Interviewer: Which part of the target does the binder cover?

Designer: The target is a DUF1795 domain-containing protein from Brachybacterium. The surface in question is centered on a helical stretch from Glu67 to Ala79, flanked by loop residues Asp61 to Pro63 and strand residues Asp89, Trp100 and Arg102. It mixes acidic side chains with greasy and aromatic ones such as Leu72, Tyr74 and Phe78. Every verdict on binding here is read from modelled structures; nothing was measured.

Interviewer: Here is the target's sequence: MTEHEVVIPGVAEVTARVSVPATWTTELLEEPRVFVASMPSETAGPFGDNVIVSIERLGDDAPEDLEELQGLVYAQAFATVPDFYALDDRPLDVDGQEGWFRASLQTSPSGVTAINRQVFTRVGDVLITLALTSMALRDREVTELFQQVLDSLSIIVQEGEDR

Interviewer: And the starting binder, a nanobody, numbered straight along its chain: QVQLQESGGGLVQAGGSLRLSCAASGSISGFSSMGWYRQAPGKLRELVAAIFRSGYIHYADSVKGRFTISRDNAKNTVYLQMNSLKAEDTAVYYCNARSNTRPPRTAYWGQGTQVTVSS

Here is the predicted structure of the unmutated complex.
């Protein structure tokens, strides 16, 4: 496991640290602007398991309550994610913060059944999302890996004068 | 089990108005959210509007200022008032409700109602 710092331009007052498998490749995508860690293509088979961390500023009209915010995220995923099916939905602690957990099924572009496990937490008007998506056939390994990645997640809020 | 029945769709000229209704066979006060989705032929389904138990409301950017979602808990009904209709609003509109009970969370769907906006 190797630790990475996630810093998103435009939201730098909130950063995250997360650990992912040392053999995985990492990058910061530009559109959408997210941190991605991916299983090496030579070991992936038909689906490359991945971790995605996003840090995004919410609009002024976003719900204040985390349960409502996750409900909106659900509604948008249900509209657009192929074969979306929720398996679990519940509150949990994320780095000492109130958070929300969702596990769901989806169909990948290559036609593979995948399990998405994600956690949401909010600091002020900033939403932090950690997601692990994996091929459903890796179910036991995925559960253990998700717990390790989640336990490694720390959220850092920068204090002081706005720059 | 709760059943949802949409009504109020139809053919209307651009600039016109329609009011969609979604009647539930049981109490809607227990749902965490209710909302409207739409799907046009060859397009992905999209969320149009949602109303949450707390009263929080979300609208898609494409309908803000033109559409209004509301609910009447006494009638177990959710409404979508659609004003200033455009050709691009043509779609099948579906009512959805989501329970807040422990997983798997139950989602209920209506059968859909066609809205057609002619120019």
């Amino acid at each position: 496991m190797t630790e990475h710092e996630v810093v998103i331009p435009g939201v730098a007052e909130v950063t995250a640290r997360v650990s992912v498998p040392a053999t995985w490749t990492t990058e910061l995508l530009e559109e959408p602007r997210v941190f991605v860690a991916s299983m090496p293509s030579e070991t992936a088979g038909p689906f490359g398991d991945n971790v995605i961390v996003s840090i995004e500023r919410l609009g002024d009209d976003a719900p204040e309550d985390l349960e409502e915010l996750q409900g909106l995220v659900y509604a948008q995923a249900f509209a657009t994610v192929p074969d979306f099916y929720a398996l679990d939905d519940r509150p949990l602690d994320v780095d000492g913060q109130e958070g929300w957990f969702r596990a769901s099924l989806q169909t990948s572009p290559s036609g593979v059944t995948a399990i998405n496990r994600q956690v949401f937490t909010r600091v002020g008007d900033v939403l932090i999302t950690l997601a692990l998506t994996s091929m459903a056939l890796r179910d036991r390994e995925v559960t253990e890996l998700f717990q390790q990645v989640l336990d490694s997640l720390s959220i850092i809020v920068q204090e002081g004068e706005d720059r | 089990q709760v059943q949802l029945q949409e009504s109020g769709g139809g053919l209307v000229q651009a600039g016109g108005s329609l009011r969609l209704s979604c009647a539930a066979s049981g109490s809607i006060s227990g749902f965490s959210s209710m909302g409207w989705y739409r799907q046009a032929p060859g397009k992905l389904r999209e969320l149009v509007a949602a109303i949450f138990r707390s009263g929080y409301i979300h609208y898609a950017d494409s309908v803000k200022g033109r559409f209004t979602i509301s609910r009447d808990n006494a009638k177990n009904t959710v409404y979508l008032q659609m004003n200033s209709l455009k050709a691009e609003d043509t779609a099948v509109y579906y009512c959805n409700a989501r329970s807040n009970t422990r997983p798997p969370r139950t989602a209920y769907w209506g059968q859909g109602t066609q809205v057609t906006v002619s120019s």

Interviewer: Round one makes three mutations: phenylalanine 52 to tyrosine and tyrosine 56 to leucine in the second binding loop (CDR2), and asparagine 96 to tyrosine in the third (CDR3). What do the old residues touch?

Designer: Nothing we can name, because the starting design has no clearly predicted placement on the target. The triple mutant is a poorer predicted binder, so the start remains the parent. The new side chains have no dependable contacts either, so the cause stays open.

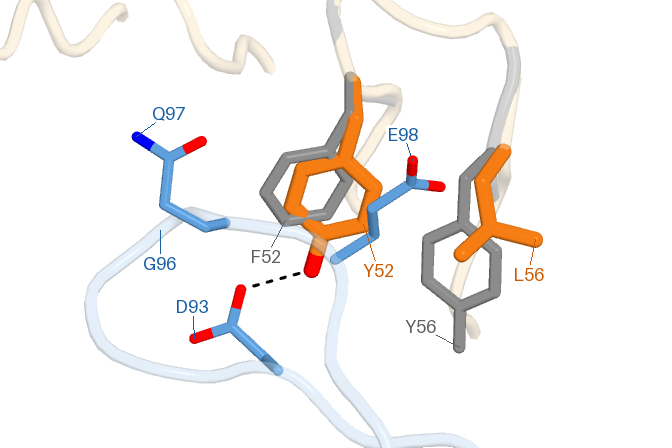
Close-up of phenylalanine 52 to tyrosine and tyrosine 56 to leucine, old side chains gray and new ones orange, with target residues Asp93, Gly96, Gln97 and Glu98 in blue; the old binder is laid onto the new pose. The close-ups each come from a single predicted structure, whose polar contacts are dashed; the text counts only contacts that most of the models share.

Interviewer: Next come histidine 58 to lysine in CDR2, with arginine 98 to valine and alanine 107 to serine in CDR3.

Designer: The parent is still the start, so the old contacts remain unknown. This combination is predicted to impair binding and is dropped. Its own placement is equally uncertain, and nothing separates the three mutations.

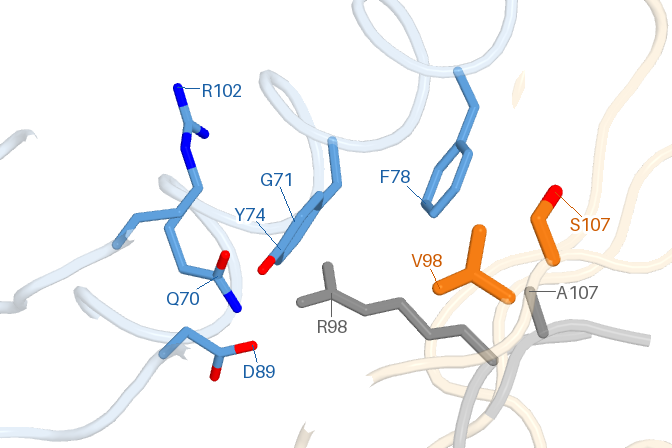
Close-up of arginine 98 to valine and alanine 107 to serine, with target residues including Tyr74, Phe78, Asp89 and Arg102.

Interviewer: Round three is a single mutation, tyrosine 56 to aspartate, in CDR2. Is there any contact to lose?

Designer: None that the model shows reliably. The aspartate variant is a poorer predicted binder, and the parent stands. With no trustworthy contacts before or after, the structures don't explain why.

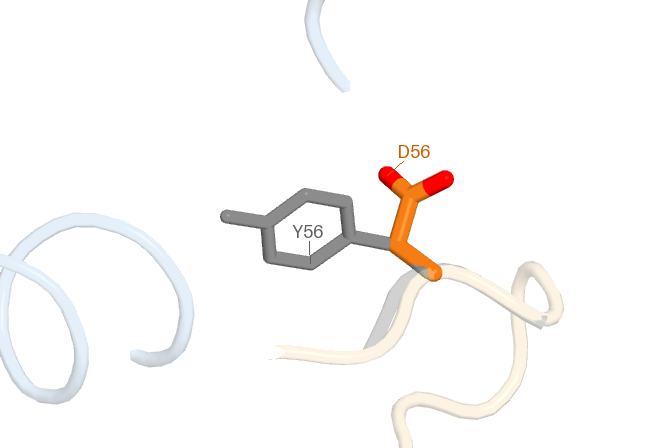
Close-up of tyrosine 56 to aspartate, the old binder laid onto the new pose, with no target residue close enough to be drawn.

Interviewer: Now arginine 105 to tyrosine, late in CDR3.

Designer: The arginine has no reliable contact beforehand. The mutation is predicted to improve binding, and the tyrosine variant becomes the parent. Its placement is now clear enough to read: Tyr105 lightly touches the target's Ala86, Asp88 and Asp89. Such slight contacts hardly account for the gain, especially as an arginine might also have suited those aspartates.

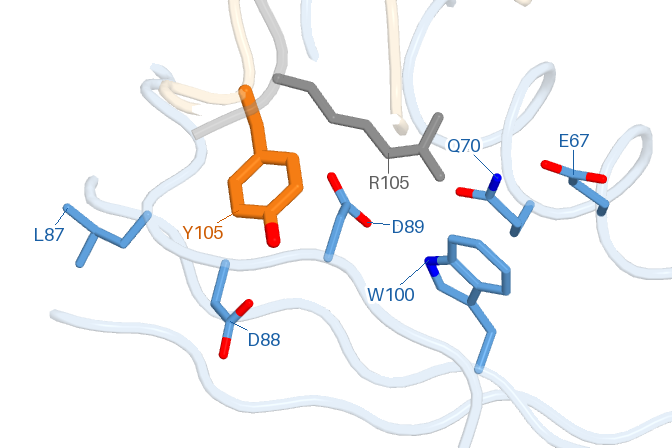
Close-up of arginine 105 to tyrosine, with target residues including Asp88, Asp89 and Trp100.

Interviewer: Round five changes serine 54 to asparagine, histidine 58 to arginine and tyrosine 105 to phenylalanine. What are those residues doing in the parent?

Designer: Ser54 hydrogen-bonds to the target's Glu68, His58 rests against Leu72, and Tyr105 makes its light contacts with Ala86, Asp88 and Asp89. The triple mutant is a far poorer predicted binder, so the parent is kept. None of the new side chains has a dependable contact. Any of the three could be responsible.

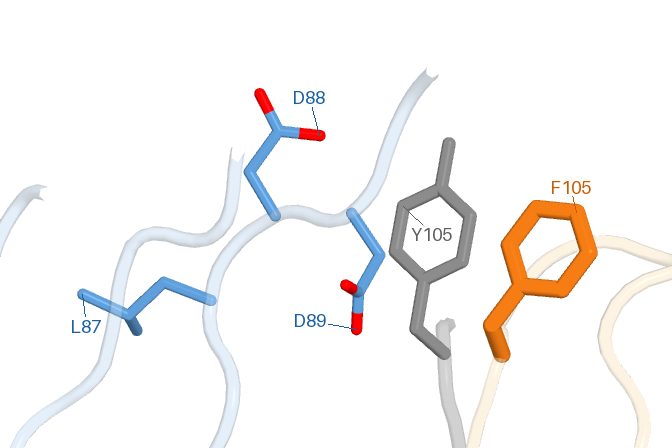
Close-up of tyrosine 105 to phenylalanine, the variant laid onto the parent's pose, with target residues Leu87, Asp88 and Asp89.

Interviewer: Histidine 58 to lysine, arginine 98 to valine and alanine 107 to serine return, this time on the new parent.

Designer: Now the old contacts are visible. His58 sits on Leu72. Arg98 lies against Tyr74 and forms a salt bridge with Asp89, though it is also near the like-charged Arg102. Ala107 just grazes Phe78. The trio is predicted to impair binding badly, and the parent stays. Those contacts can no longer be placed with confidence, and the loss can't be assigned to one mutation.

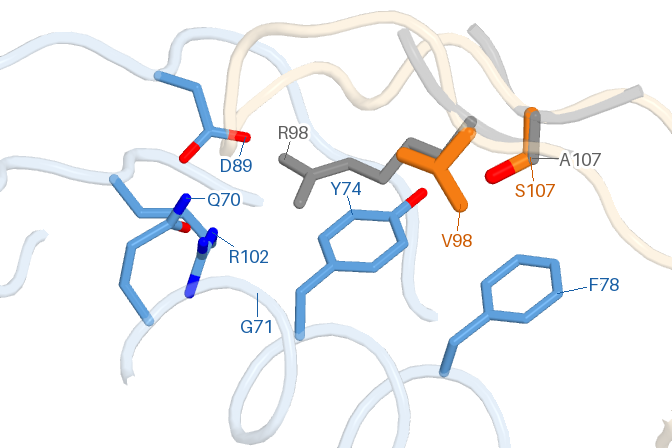
Close-up of arginine 98 to valine and alanine 107 to serine, the variant laid onto the parent's pose, with target residues including Tyr74, Phe78 and Asp89.

Interviewer: Round seven: tyrosine 56 to proline, arginine 98 to lysine, tyrosine 105 to phenylalanine.

Designer: Tyr56 hydrogen-bonds to the backbone of the target's Asp61 and lies against Ala62 and Pro63. Arg98 has its contacts with Tyr74 and Asp89, and Tyr105 its light ones. Together the mutations give a far poorer predicted binder, and the parent is unchanged. No replacement has a reliable contact. Lysine keeps the positive charge at 98, but its effect can't be separated from the other two.

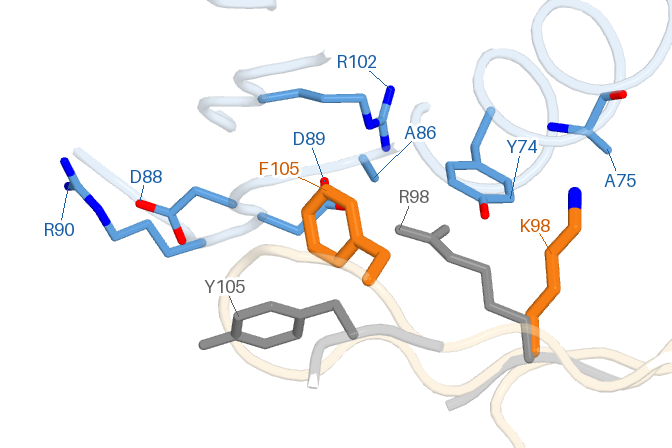
Close-up of arginine 98 to lysine and tyrosine 105 to phenylalanine, the variant laid onto the parent's pose, with target residues including Tyr74, Asp88, Asp89 and Arg102.

Interviewer: What about arginine 98 to valine alone?

Designer: That tests the contact with Tyr74 and the salt bridge with Asp89 directly. The single mutation is predicted to impair binding, so arginine stays. Val98 has no dependable contact. Probably it is too small to cover Tyr74 well, and it has no charge to pair with Asp89.

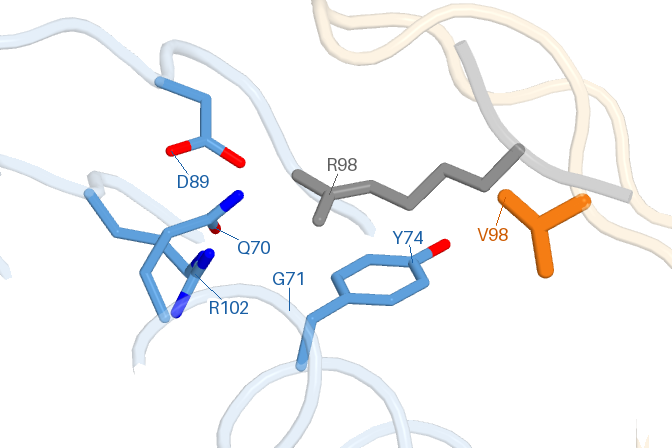
Close-up of arginine 98 to valine, with target residues including Tyr74, Asp89 and Arg102.

Interviewer: Serine 54 to alanine, then. The serine has that hydrogen bond to Glu68.

Designer: Removing it leaves predicted binding about the same, and the parent is retained. Ala54 only brushes Glu68, while the backbone of the binder's Tyr56 gains a hydrogen bond to that glutamate. The serine's own bond seems to contribute little here.

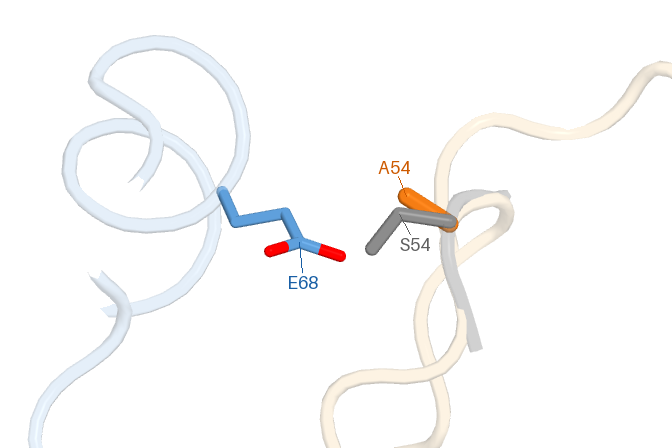
Close-up of serine 54 to alanine, with target residue Glu68.

Interviewer: Round ten takes histidine 58, which rests on Leu72, to glutamine.

Designer: This one is a far poorer predicted binder, and the parent keeps its histidine. Gln58 has no reliable contact. A likely reason is that glutamine, polar and without a ring, suits greasy Leu72 less well.

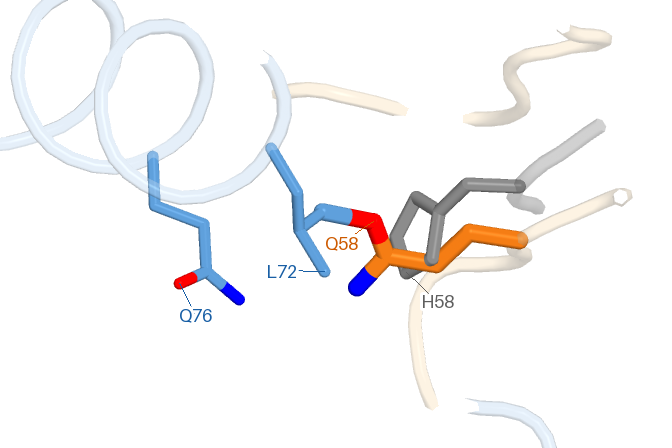
Close-up of histidine 58 to glutamine, with target residues Leu72 and Gln76.

Interviewer: Back to serine 54, still bonded to Glu68 in the parent. Now it becomes tyrosine.

Designer: The tyrosine variant is a better predicted binder and becomes the parent. Tyr54 lies against the target's Asp65 and Glu68 and hydrogen-bonds to Glu67, while its backbone bonds to Glu68. The backbones of Gly55 and Tyr56 also bond to Glu68, and Phe52 now packs there. The larger side chain probably helps by reaching more of this acidic patch.

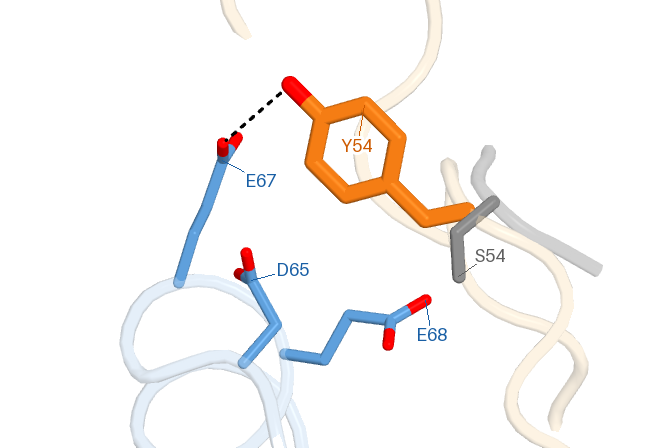
Close-up of serine 54 to tyrosine, with target residues Asp65, Glu67 and Glu68.

Interviewer: Round twelve reverses that, tyrosine 54 to serine, and adds arginine 98 to phenylalanine and alanine 107 to proline.

Designer: At stake are Tyr54's contacts with Asp65, Glu67 and Glu68, Arg98's with Tyr74 and Asp89, and Ala107's faint touch on Tyr74. The combination is predicted to improve binding and is the new parent. The binder shifts on the target. Phe98 packs on Tyr74, Ala75 and Phe78, Pro107 packs on Phe78, and Ser54 keeps to Glu68. Elsewhere, His58 gains a hydrogen bond to Gln76, and Asn100 gains one to Gln70 plus packing on Tyr74; Arg53's salt bridge with Glu67 is lost. Two nonpolar side chains facing Phe78 plausibly help, but the mutations aren't separated.

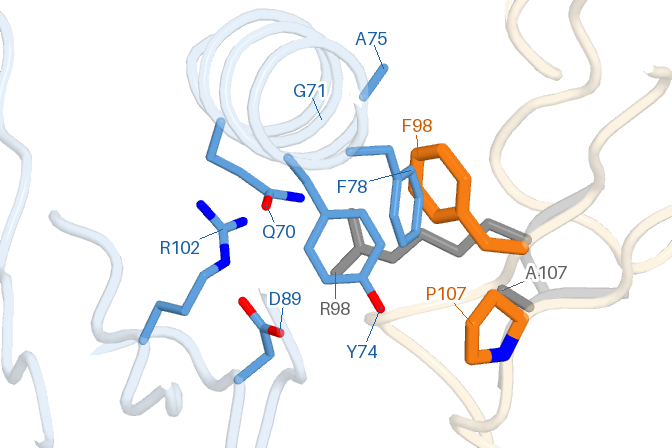
Close-up of arginine 98 to phenylalanine and alanine 107 to proline, with target residues including Tyr74, Ala75, Phe78 and Asp89.

Interviewer: Now phenylalanine 98 to leucine, asparagine 100 to phenylalanine and tyrosine 105 to phenylalanine.

Designer: Phe98 covers Tyr74, Ala75 and Phe78. Asn100 hydrogen-bonds to Gln70 and Asp89 and packs on Tyr74 and Asp89. Tyr105 only grazes Tyr74. Changing all three is predicted to impair binding severely, so the parent holds. No new side chain has a trustworthy contact, and the blame can't be divided.

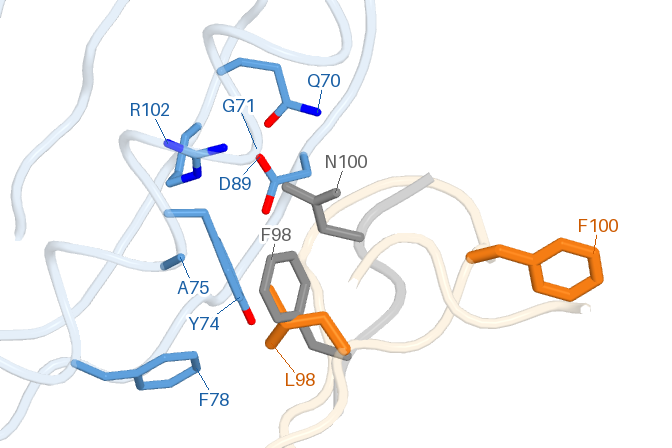
Close-up of asparagine 100 to phenylalanine and phenylalanine 98 to leucine, the variant laid onto the parent's pose, with target residues including Gln70, Tyr74, Phe78 and Asp89.

Interviewer: Proline 107, packed on Phe78, goes to asparagine.

Designer: That single mutation makes a far poorer predicted binder, and proline remains in the parent. Asn107 has no dependable contact. Its polar side chain is probably a worse match for Phe78.

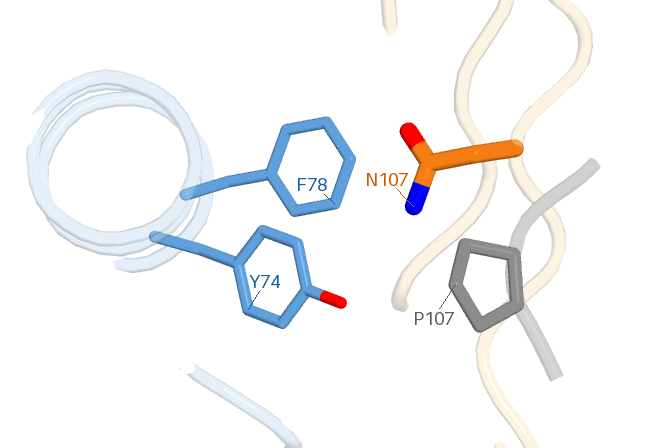
Close-up of proline 107 to asparagine, with target residues Tyr74 and Phe78.

Interviewer: Tyrosine 56 to lysine puts a positive charge near Asp61 and Glu68. What does the tyrosine do there?

Designer: It hydrogen-bonds to the backbone of Asp61 and packs on Ala62, Pro63 and Glu68. Lysine is predicted to impair binding strongly, and the parent keeps tyrosine. Lys56 shows no reliable contact. Charge attraction apparently doesn't make up for the lost aromatic ring.

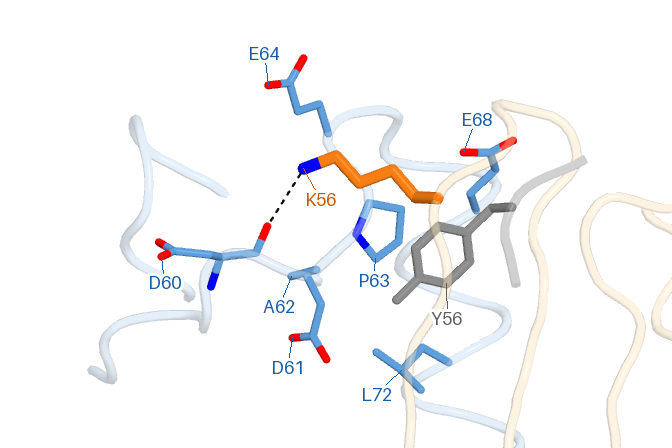
Close-up of tyrosine 56 to lysine, with target residues including Asp61, Ala62, Pro63 and Glu68.

Interviewer: And asparagine 100 to leucine, giving up the bonds to Gln70 and Asp89?

Designer: The leucine variant is a far poorer predicted binder, so the parent stands. Leu100 still packs on Tyr74, and Tyr105 picks up a hydrogen bond to the backbone of Asp89. However, Thr101 loses its packing on Glu67 and Trp100, and Ser54 its packing on Glu68. Leucine's side chain can't hydrogen-bond, which probably matters beside Gln70 and Asp89.

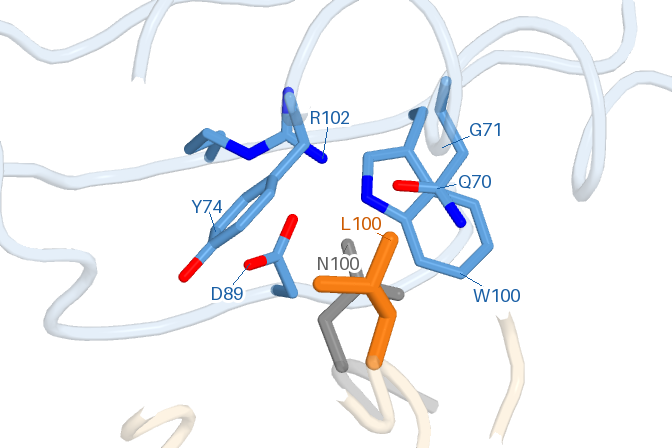
Close-up of asparagine 100 to leucine, with target residues including Gln70, Tyr74, Asp89 and Trp100.

Interviewer: So which design comes out on top?

Designer: The round-twelve design, a far better predicted binder than the start, with a moderately confident interface. It differs by phenylalanine 98, tyrosine 105 and proline 107: QVQLQESGGGLVQAGGSLRLSCAASGSISGFSSMGWYRQAPGKLRELVAAIFRSGYIHYADSVKGRFTISRDNAKNTVYLQMNSLKAEDTAVYYCNAFSNTRPPYTPYWGQGTQVTVSS

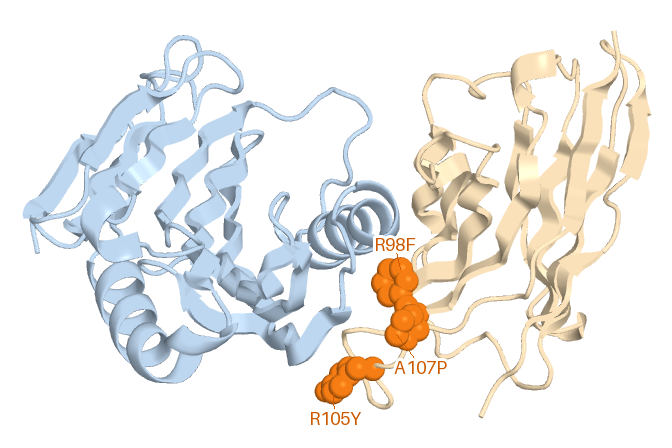
The whole final complex, target pale blue and binder pale orange, with the side chains that differ from the start as orange spheres.

Interviewer: What does this target want from a binder?

Designer: The predictions favor a nonpolar CDR3 surface over Tyr74, Ala75 and Phe78. At 98, a large aromatic looks best; valine alone does worse than arginine, though phenylalanine arrived with other mutations. At 107, proline is favored over asparagine, while serine was tried only in combinations. The framework's Tyr37 and Trp109 also pack on Phe78.

Position 100 needs a side chain that can hydrogen-bond to Gln70 and Asp89, as asparagine does; grease alone isn't enough. At 105, tyrosine beats arginine. Phenylalanine there appears only in losing combinations, so the hydroxyl's value is unproven.

In CDR2, keep tyrosine at 56 for Asp61, Ala62 and Pro63: aspartate and lysine each do worse alone. Keep histidine at 58, against Leu72 and Gln76. Position 54 is more forgiving: serine and alanine score alike in one parent and tyrosine does better there, yet the best design carries serine.

What to avoid, then, is a charge in place of Tyr56, a polar side chain facing Phe78 from 107, and a purely greasy one at 100.